The site on this E2 ubiquitin-conjugating enzyme poses a problem of mixed chemistry. Aromatic and aliphatic side chains lie across its helices and strands, interspersed with polar groups and acids, so a binder has to cover greasy patches without stranding a charge or a hydrogen-bonding group.

Target: MSTPARRRLMRDFKRLQEDPPVGVSGAPSENNIMQWNAVIFGPEGTPFEDGTFKLIIEFSEEYPNKPPTVRFLSKMFHPNVYADGSICLDILQNRWSPTYDVSSILTSIQSLLDEPNPNSPANSQAAQLYQENKREYEKRVSAIVEQSWNDS

Starting design: MSEEARRILRLLLDYDRAMRAHLYRIKAEEGAYLRRLGVPEGRKRRILRAYLATIEWLVRGFARFIERFKAEN

The predicted pose of the binder on its target:
């Protein structure tokens, strides 16, 4: 645990223990502190409610000066999530700040679930349904929520 | 192992113990719930089991991380 990135990640981990955000969790996984498993629970009152969505987060030694990569492992249907699970979210790209930590990353992704960004479509079918047929959008999301229970 | 490594390991083990206790308590409650209802399938049961399986996944990955941390320190 000698590098600045690894020491920062230990502080991020301790922050998650001491002040856990509602509906998200994460911890280092078997490889090392530079790779984490995470989960986002779909917020109550949203189409994603009760979903159990797994993610993987990979950090570089340049963290926190560079963002981690974050990808859904669970199958997802969302305007800003690519088919491979990668996420189109500005704080993970050109709006990254070294002041963001793992807690803020996970809560931002959780908020994105119910607040799609129309200017960053990563899934054109989901984006189209979100805008033009909310009933069908919510049916597709409900199916993904149920599938997340099987992906466990 | 260095003093820093021992301090870090203690924090890791405290978290592991807390998460395992949480998981055990929920599993105990699931058994009681299922026996009282007598029905094997249901939406609430699927949600609870998915929650448990997801937490188990986190705990298992973290436990392997702890073992690697010990081996490297």

The design is a 73-residue minibinder. Its first helix meets target Met1, Met10, Phe13 and Gln17, while its second runs from target Glu146 and Trp149 across the strands to the loop around Glu30. Each trial mutates the parent, the best design so far. All structures and binding outcomes here are computed, and none has been measured.

## Trial 1: L11I/A50F

With L11I/A50F, the design is predicted to bind far worse. Binder Ile11 gains contact with target Met10, and Phe50, like the alanine before it, lies against target Trp149. However, position 50 loses its backbone hydrogen bond to target Ser152, and binder Arg43 and Arg46 both lose their salt bridges to target Glu146. The bulky ring may displace the second helix, though the two mutations cannot be separated here.

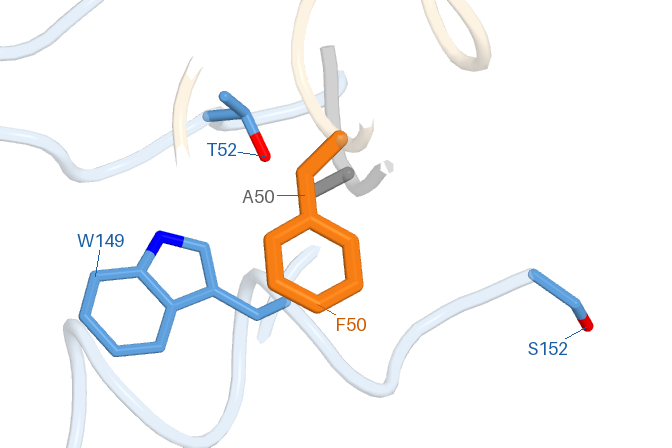
A50F beside target Thr52, Trp149 and Ser152, with the old side chain gray, the new one orange and target residues blue. Each close-up shows one of several predicted models, with close polar atoms joined by dashes; a bond that most other predictions lack is treated as absent in the text.

## Trial 2: Y51N/F62Y

The modelled interface deteriorates with Y51N/F62Y. Both second-helix positions keep their target partners: Phe41 for position 51, and Phe13, Ala27 and Pro28 for position 62. The contacts therefore explain little. Asparagine offers less packing surface, and the added hydroxyl at 62 enters nonpolar surroundings, so either could be responsible.

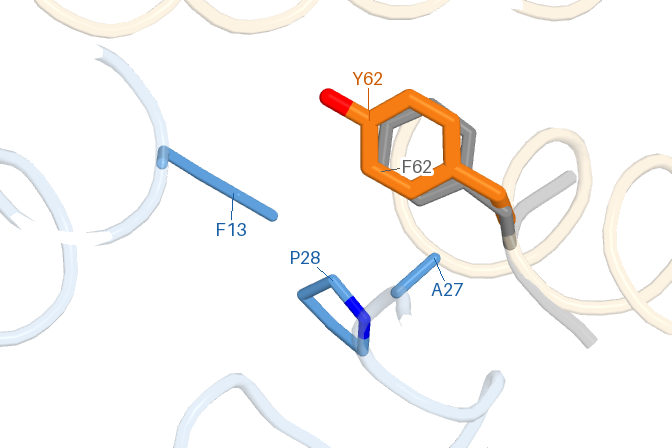
F62Y with target Phe13, Ala27 and Pro28.

## Trial 3: F69M

F69M is expected to make a weaker binder. Near the end of the second helix, Phe69 rests on target Met1, whereas the methionine finds no lasting partner. New contacts with target Phe41 and Asn150 do not compensate, suggesting that a rigid ring holds this edge better than a flexible chain.

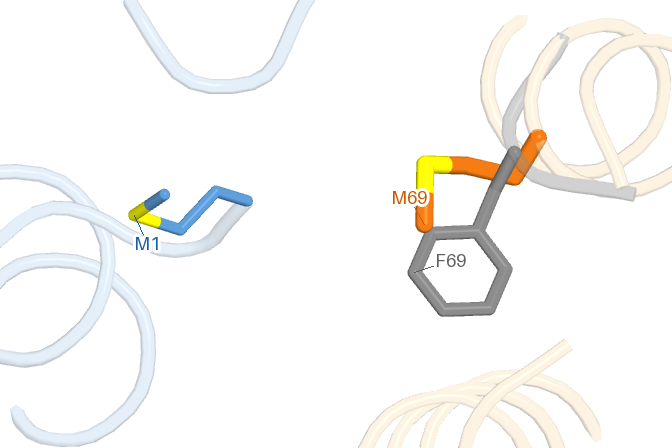
F69M with target Met1.

## Trial 4: A50V

A50V is predicted to bind much worse. Valine keeps contact with target Trp149 and adds Thr52, but the backbone hydrogen bond to target Ser152 goes. Binder Arg43 again swaps target Glu146 for Asp50, and binder Trp57 leaves target Leu73. Since both larger residues tried at 50 accompany this swap, the helix probably approaches too closely here for much more than a methyl group.

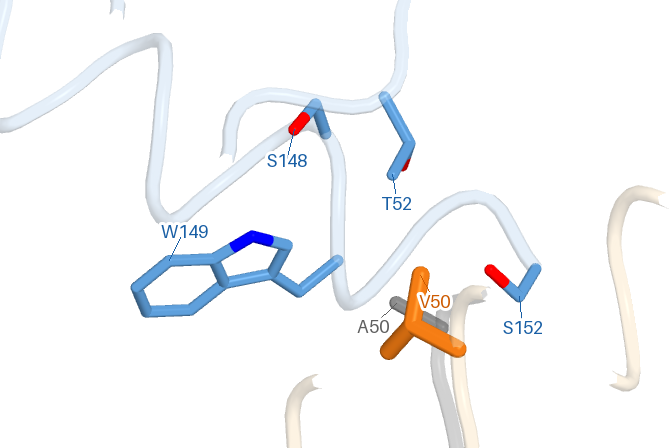
A50V among target Thr52, Ser148, Trp149 and Ser152.

## Trial 5: V39A/L52I

V39A/L52I is predicted to bind better, and it becomes the parent. In the binder's connecting loop, Val39 had no stable target contact, and Ala39 only grazes target Asp50. Position 52, on the second helix, has no steady partner before or after. Binder Arg43 packs against target Glu146, but so little changes that the gain remains unexplained and cannot be assigned to either mutation.

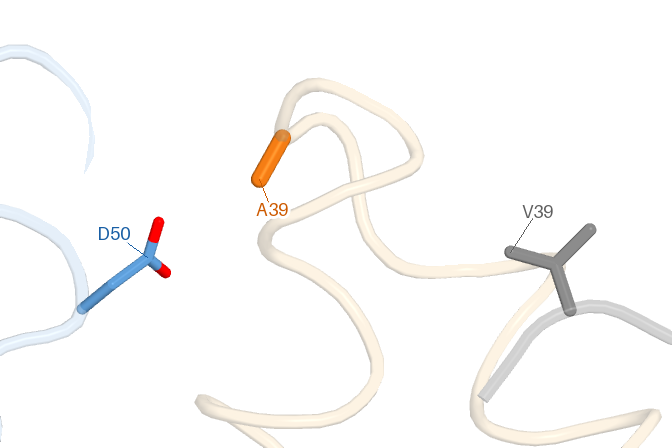
V39A near target Asp50, with the old binder laid onto the new pose.

## Trial 6: A53Q/W57K

For A53Q/W57K, the modelled interface deteriorates sharply. Binder Gln53 touches target Ser152 just as alanine did. Binder Trp57, however, covered target Asn37, Ala38, Lys54 and Leu73, and lysine replaces all that with a hydrogen bond to the Ser152 backbone. Losing the broad indole and putting a positive charge near target Lys54 is the likelier cause, although it is not tested alone.

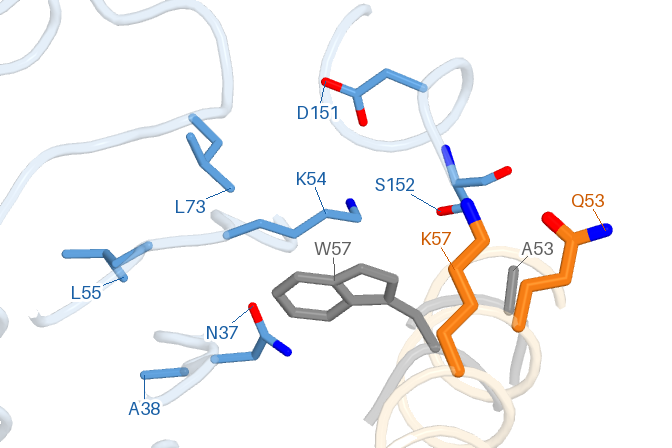
A53Q/W57K with target Asn37, Ala38, Lys54, Leu73 and Ser152.

## Trial 7: R64M

R64M leaves predicted binding about the same, so the parent stays. Late in the second helix, methionine still lies against target Glu30 but cannot form the arginine's salt bridge. That ion pair apparently adds little, as is common when water competes for both charges.

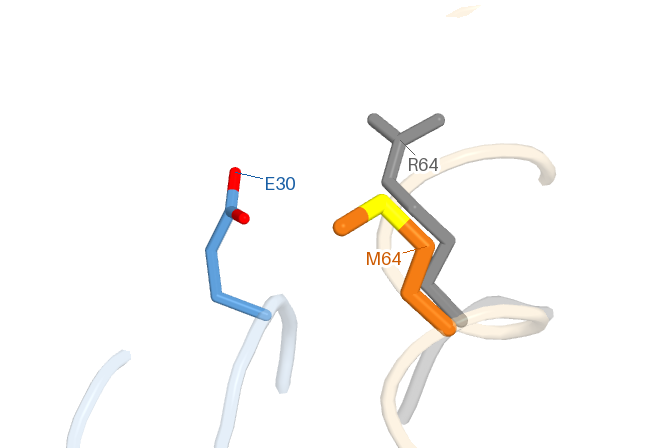
R64M beside target Glu30.

## Trial 8: G31A

With G31A, the modelled interface is essentially unchanged, and the mutation is not kept. Neither glycine nor alanine engages the target from this first-helix position. Alanine generally favors helices, but no benefit shows here.

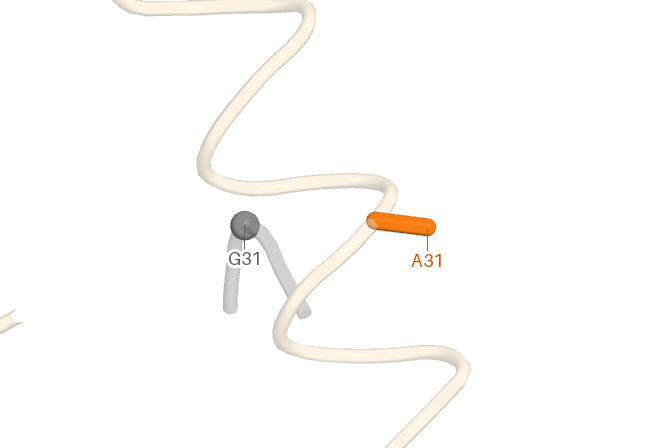
G31A, with the old binder laid onto the new pose and no target residue close enough to draw.

## Trial 9: F62W/R64H

F62W/R64H is expected to be a much weaker binder. Trp62 keeps target Phe13, Ala27 and Pro28, while His64 touches target Glu30 without a salt bridge. Nearby, binder Gly61 loses its backbone hydrogen bond to that glutamate, and binder Phe65 leaves target Ser29 and Asn32. Because R64M shed the salt bridge harmlessly, crowding by the indole is the more plausible explanation, though histidine may contribute.

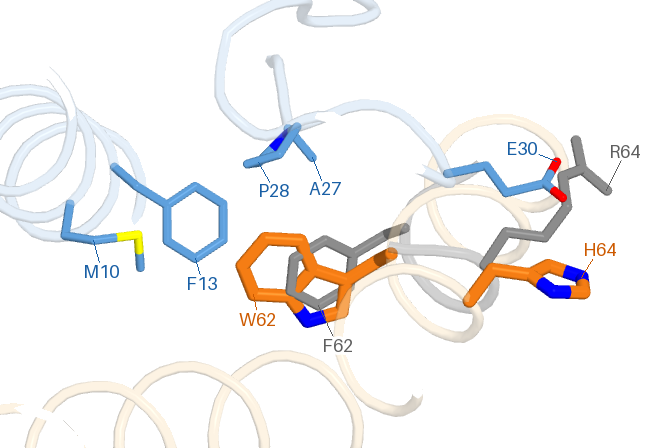
F62W/R64H with target Met10, Phe13, Ala27, Pro28 and Glu30.

## Trial 10: Y51Q

Y51Q is predicted to bind about as well as the parent, which is retained. Glutamine takes over the tyrosine's contact with target Phe41, and binder Thr54 gains a hydrogen bond to target Ser152. An aromatic ring seems dispensable at 51. This casts some suspicion on F62Y in trial 2, although asparagine is shorter than glutamine and may behave differently.

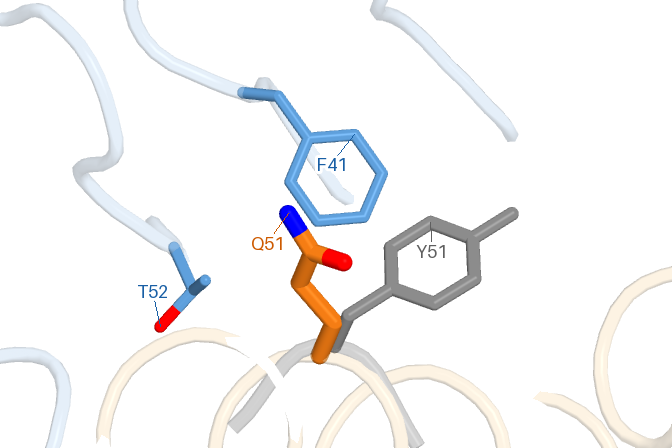
Y51Q with target Phe41 and Thr52.

## Trial 11: L12H

The modelled interface deteriorates greatly with L12H. In the parent, this first-helix leucine sits against target Phe13, and histidine touches both Phe13 and Met10. The extra contact is no help, presumably because a polar imidazole is costly to bury between two hydrophobic side chains.

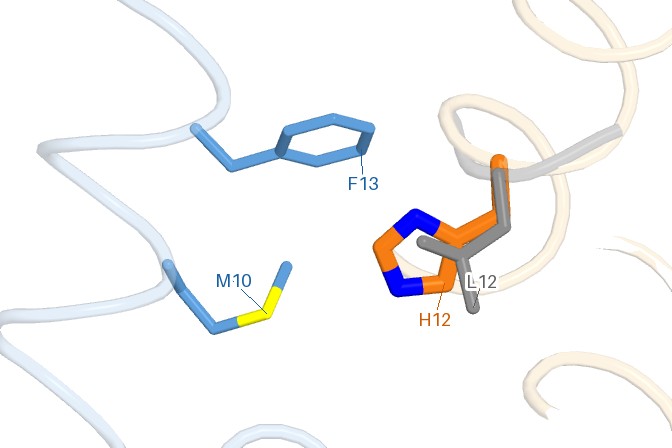
L12H with target Met10 and Phe13.

## Trial 12: I55V

I55V makes no appreciable difference to predicted binding and is set aside. Binder Ile55 only brushes target Phe41, and the shorter valine loses even that. This second-helix position appears peripheral.

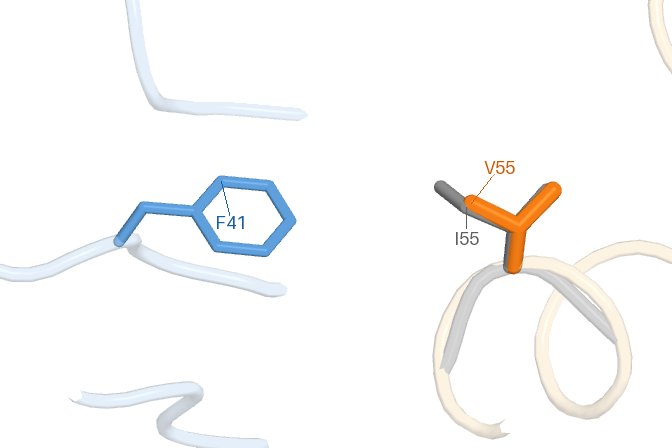
I55V near target Phe41.

## Trial 13: L12Y/Y15P

L12Y/Y15P is predicted to bind far worse. Position 12 moves from target Phe13 to Lys14, and Pro15 keeps neither of the tyrosine's contacts with target Phe13 and Gln17. Both binder residues thus abandon the same aromatic ring. Proline also lacks the amide hydrogen needed within a helix, so distortion may add to the lost packing, but the individual effects are unresolved.

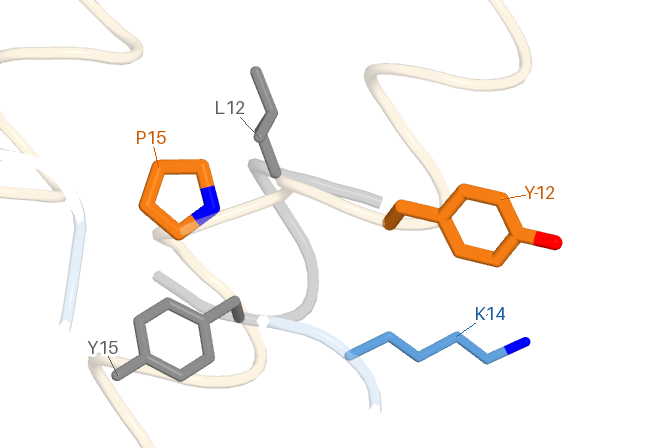
L12Y/Y15P near target Lys14, with the old binder laid onto the new pose.

## Trial 14: R46I/F65N

A far weaker binder is expected from R46I/F65N, which alters both ends of the second helix. Ile46 stays on target Trp149 but gives up the salt bridge to Glu146. Phe65 covered target Pro28, Ser29, Asn32 and Ile33, whereas asparagine only hydrogen-bonds to the Ser29 backbone and touches Glu30. Either the lost charge pair or the lost nonpolar cover could account for the result.

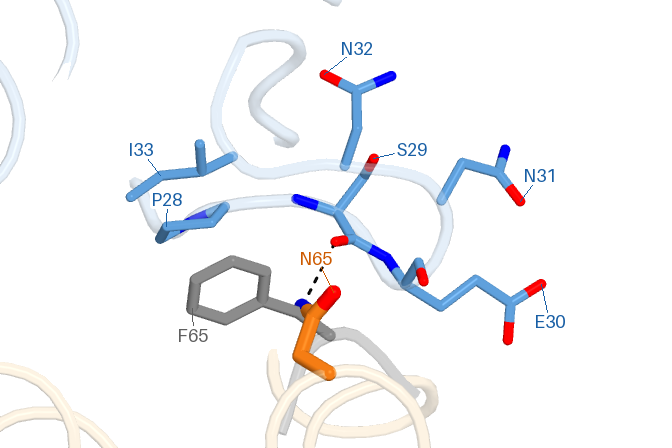
F65N beside the target segment from Pro28 to Ile33.

## Trial 15: F65L

With F65L, the design is predicted to bind much as before, and the parent stands. Leucine makes only light contact with target Pro28, Ser29, Glu30 and Ile33, and binder Glu4 picks up target Ser2 and Arg7. A smaller hydrophobe evidently can serve at 65, perhaps helped by those distant gains.

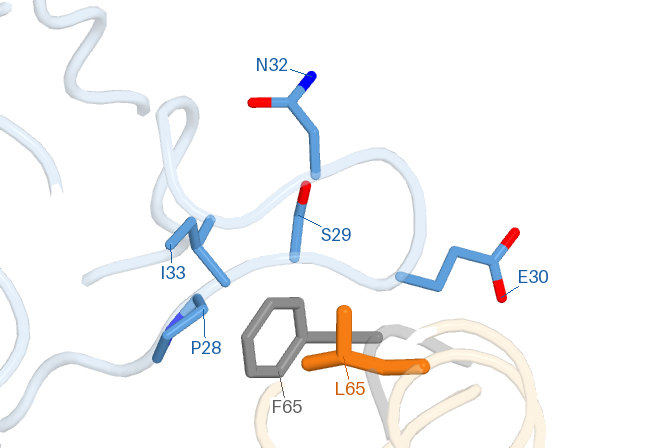
F65L with target Pro28, Ser29, Glu30, Asn32 and Ile33.

## Trial 16: K27L

The modelled interface improves with K27L, which is carried forward. Neither lysine nor leucine makes steady target contact, yet earlier in the same helix binder Leu11 gains target Met10, and binder Tyr15 gains target Leu16 and a hydrogen bond to the Gly26 backbone. Leucine may help seat the first helix indirectly, although the Tyr15 gains also appeared in trial 1. The backbone bond between binder Gly61 and target Glu30 is lost, so it seems inessential.

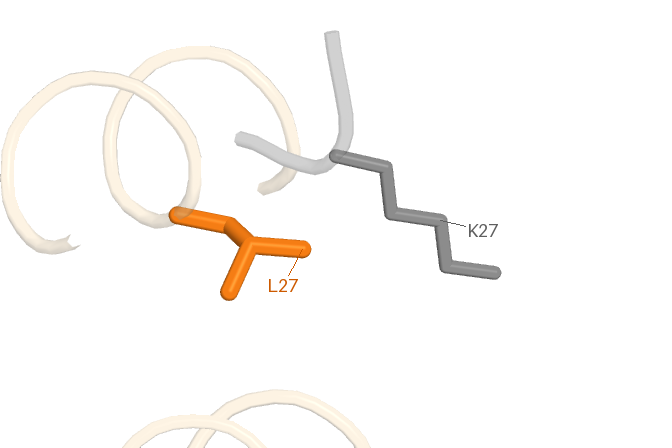
K27L, with the old binder laid onto the new pose and no target residue near enough to draw.

## What the target wants

The best design overall is K27L/V39A/L52I, which has a confidently modelled interface and is predicted to bind far better than the start.

Final design: MSEEARRILRLLLDYDRAMRAHLYRILAEEGAYLRRLGAPEGRKRRILRAYIATIEWLVRGFARFIERFKAEN

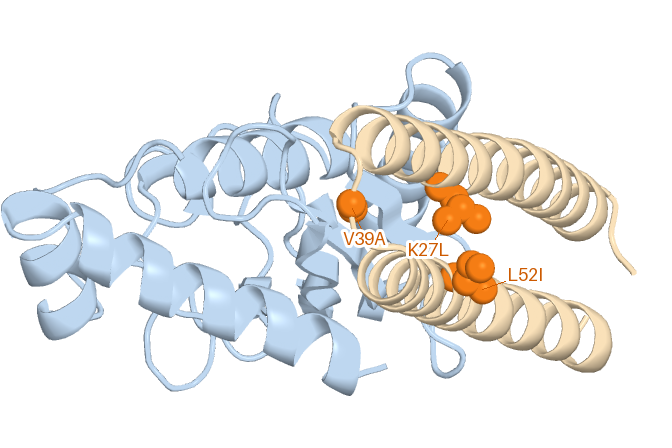
The final complex, with the target pale blue, the binder pale orange and side chains that differ from the start as orange spheres.

The predictions favor nonpolar cover for target Met10 and Phe13, supplied by binder Ile8, Leu11, Leu12, Tyr15 and Phe62. Along the second helix, they favor a small Ala50 against target Trp149, a hydrophobe at 65 over target Pro28 and Ile33, and Phe69 on target Met1. Binder Trp57 over the strands, Phe62, and the salt bridges from Arg43 and Arg46 to target Glu146 also look worth keeping, though that evidence is less direct.

The clearest things to avoid are extra bulk at binder position 50, a polar ring at 12 and a flexible methionine at 69, with proline at 15 and lysine at 57 also suspect. Positions 31, 51, 55 and 64 each tolerate a substitution. The predicted gains come from mutations that hardly contact the target, so the models favor preserving the existing packing while varying the residues around it.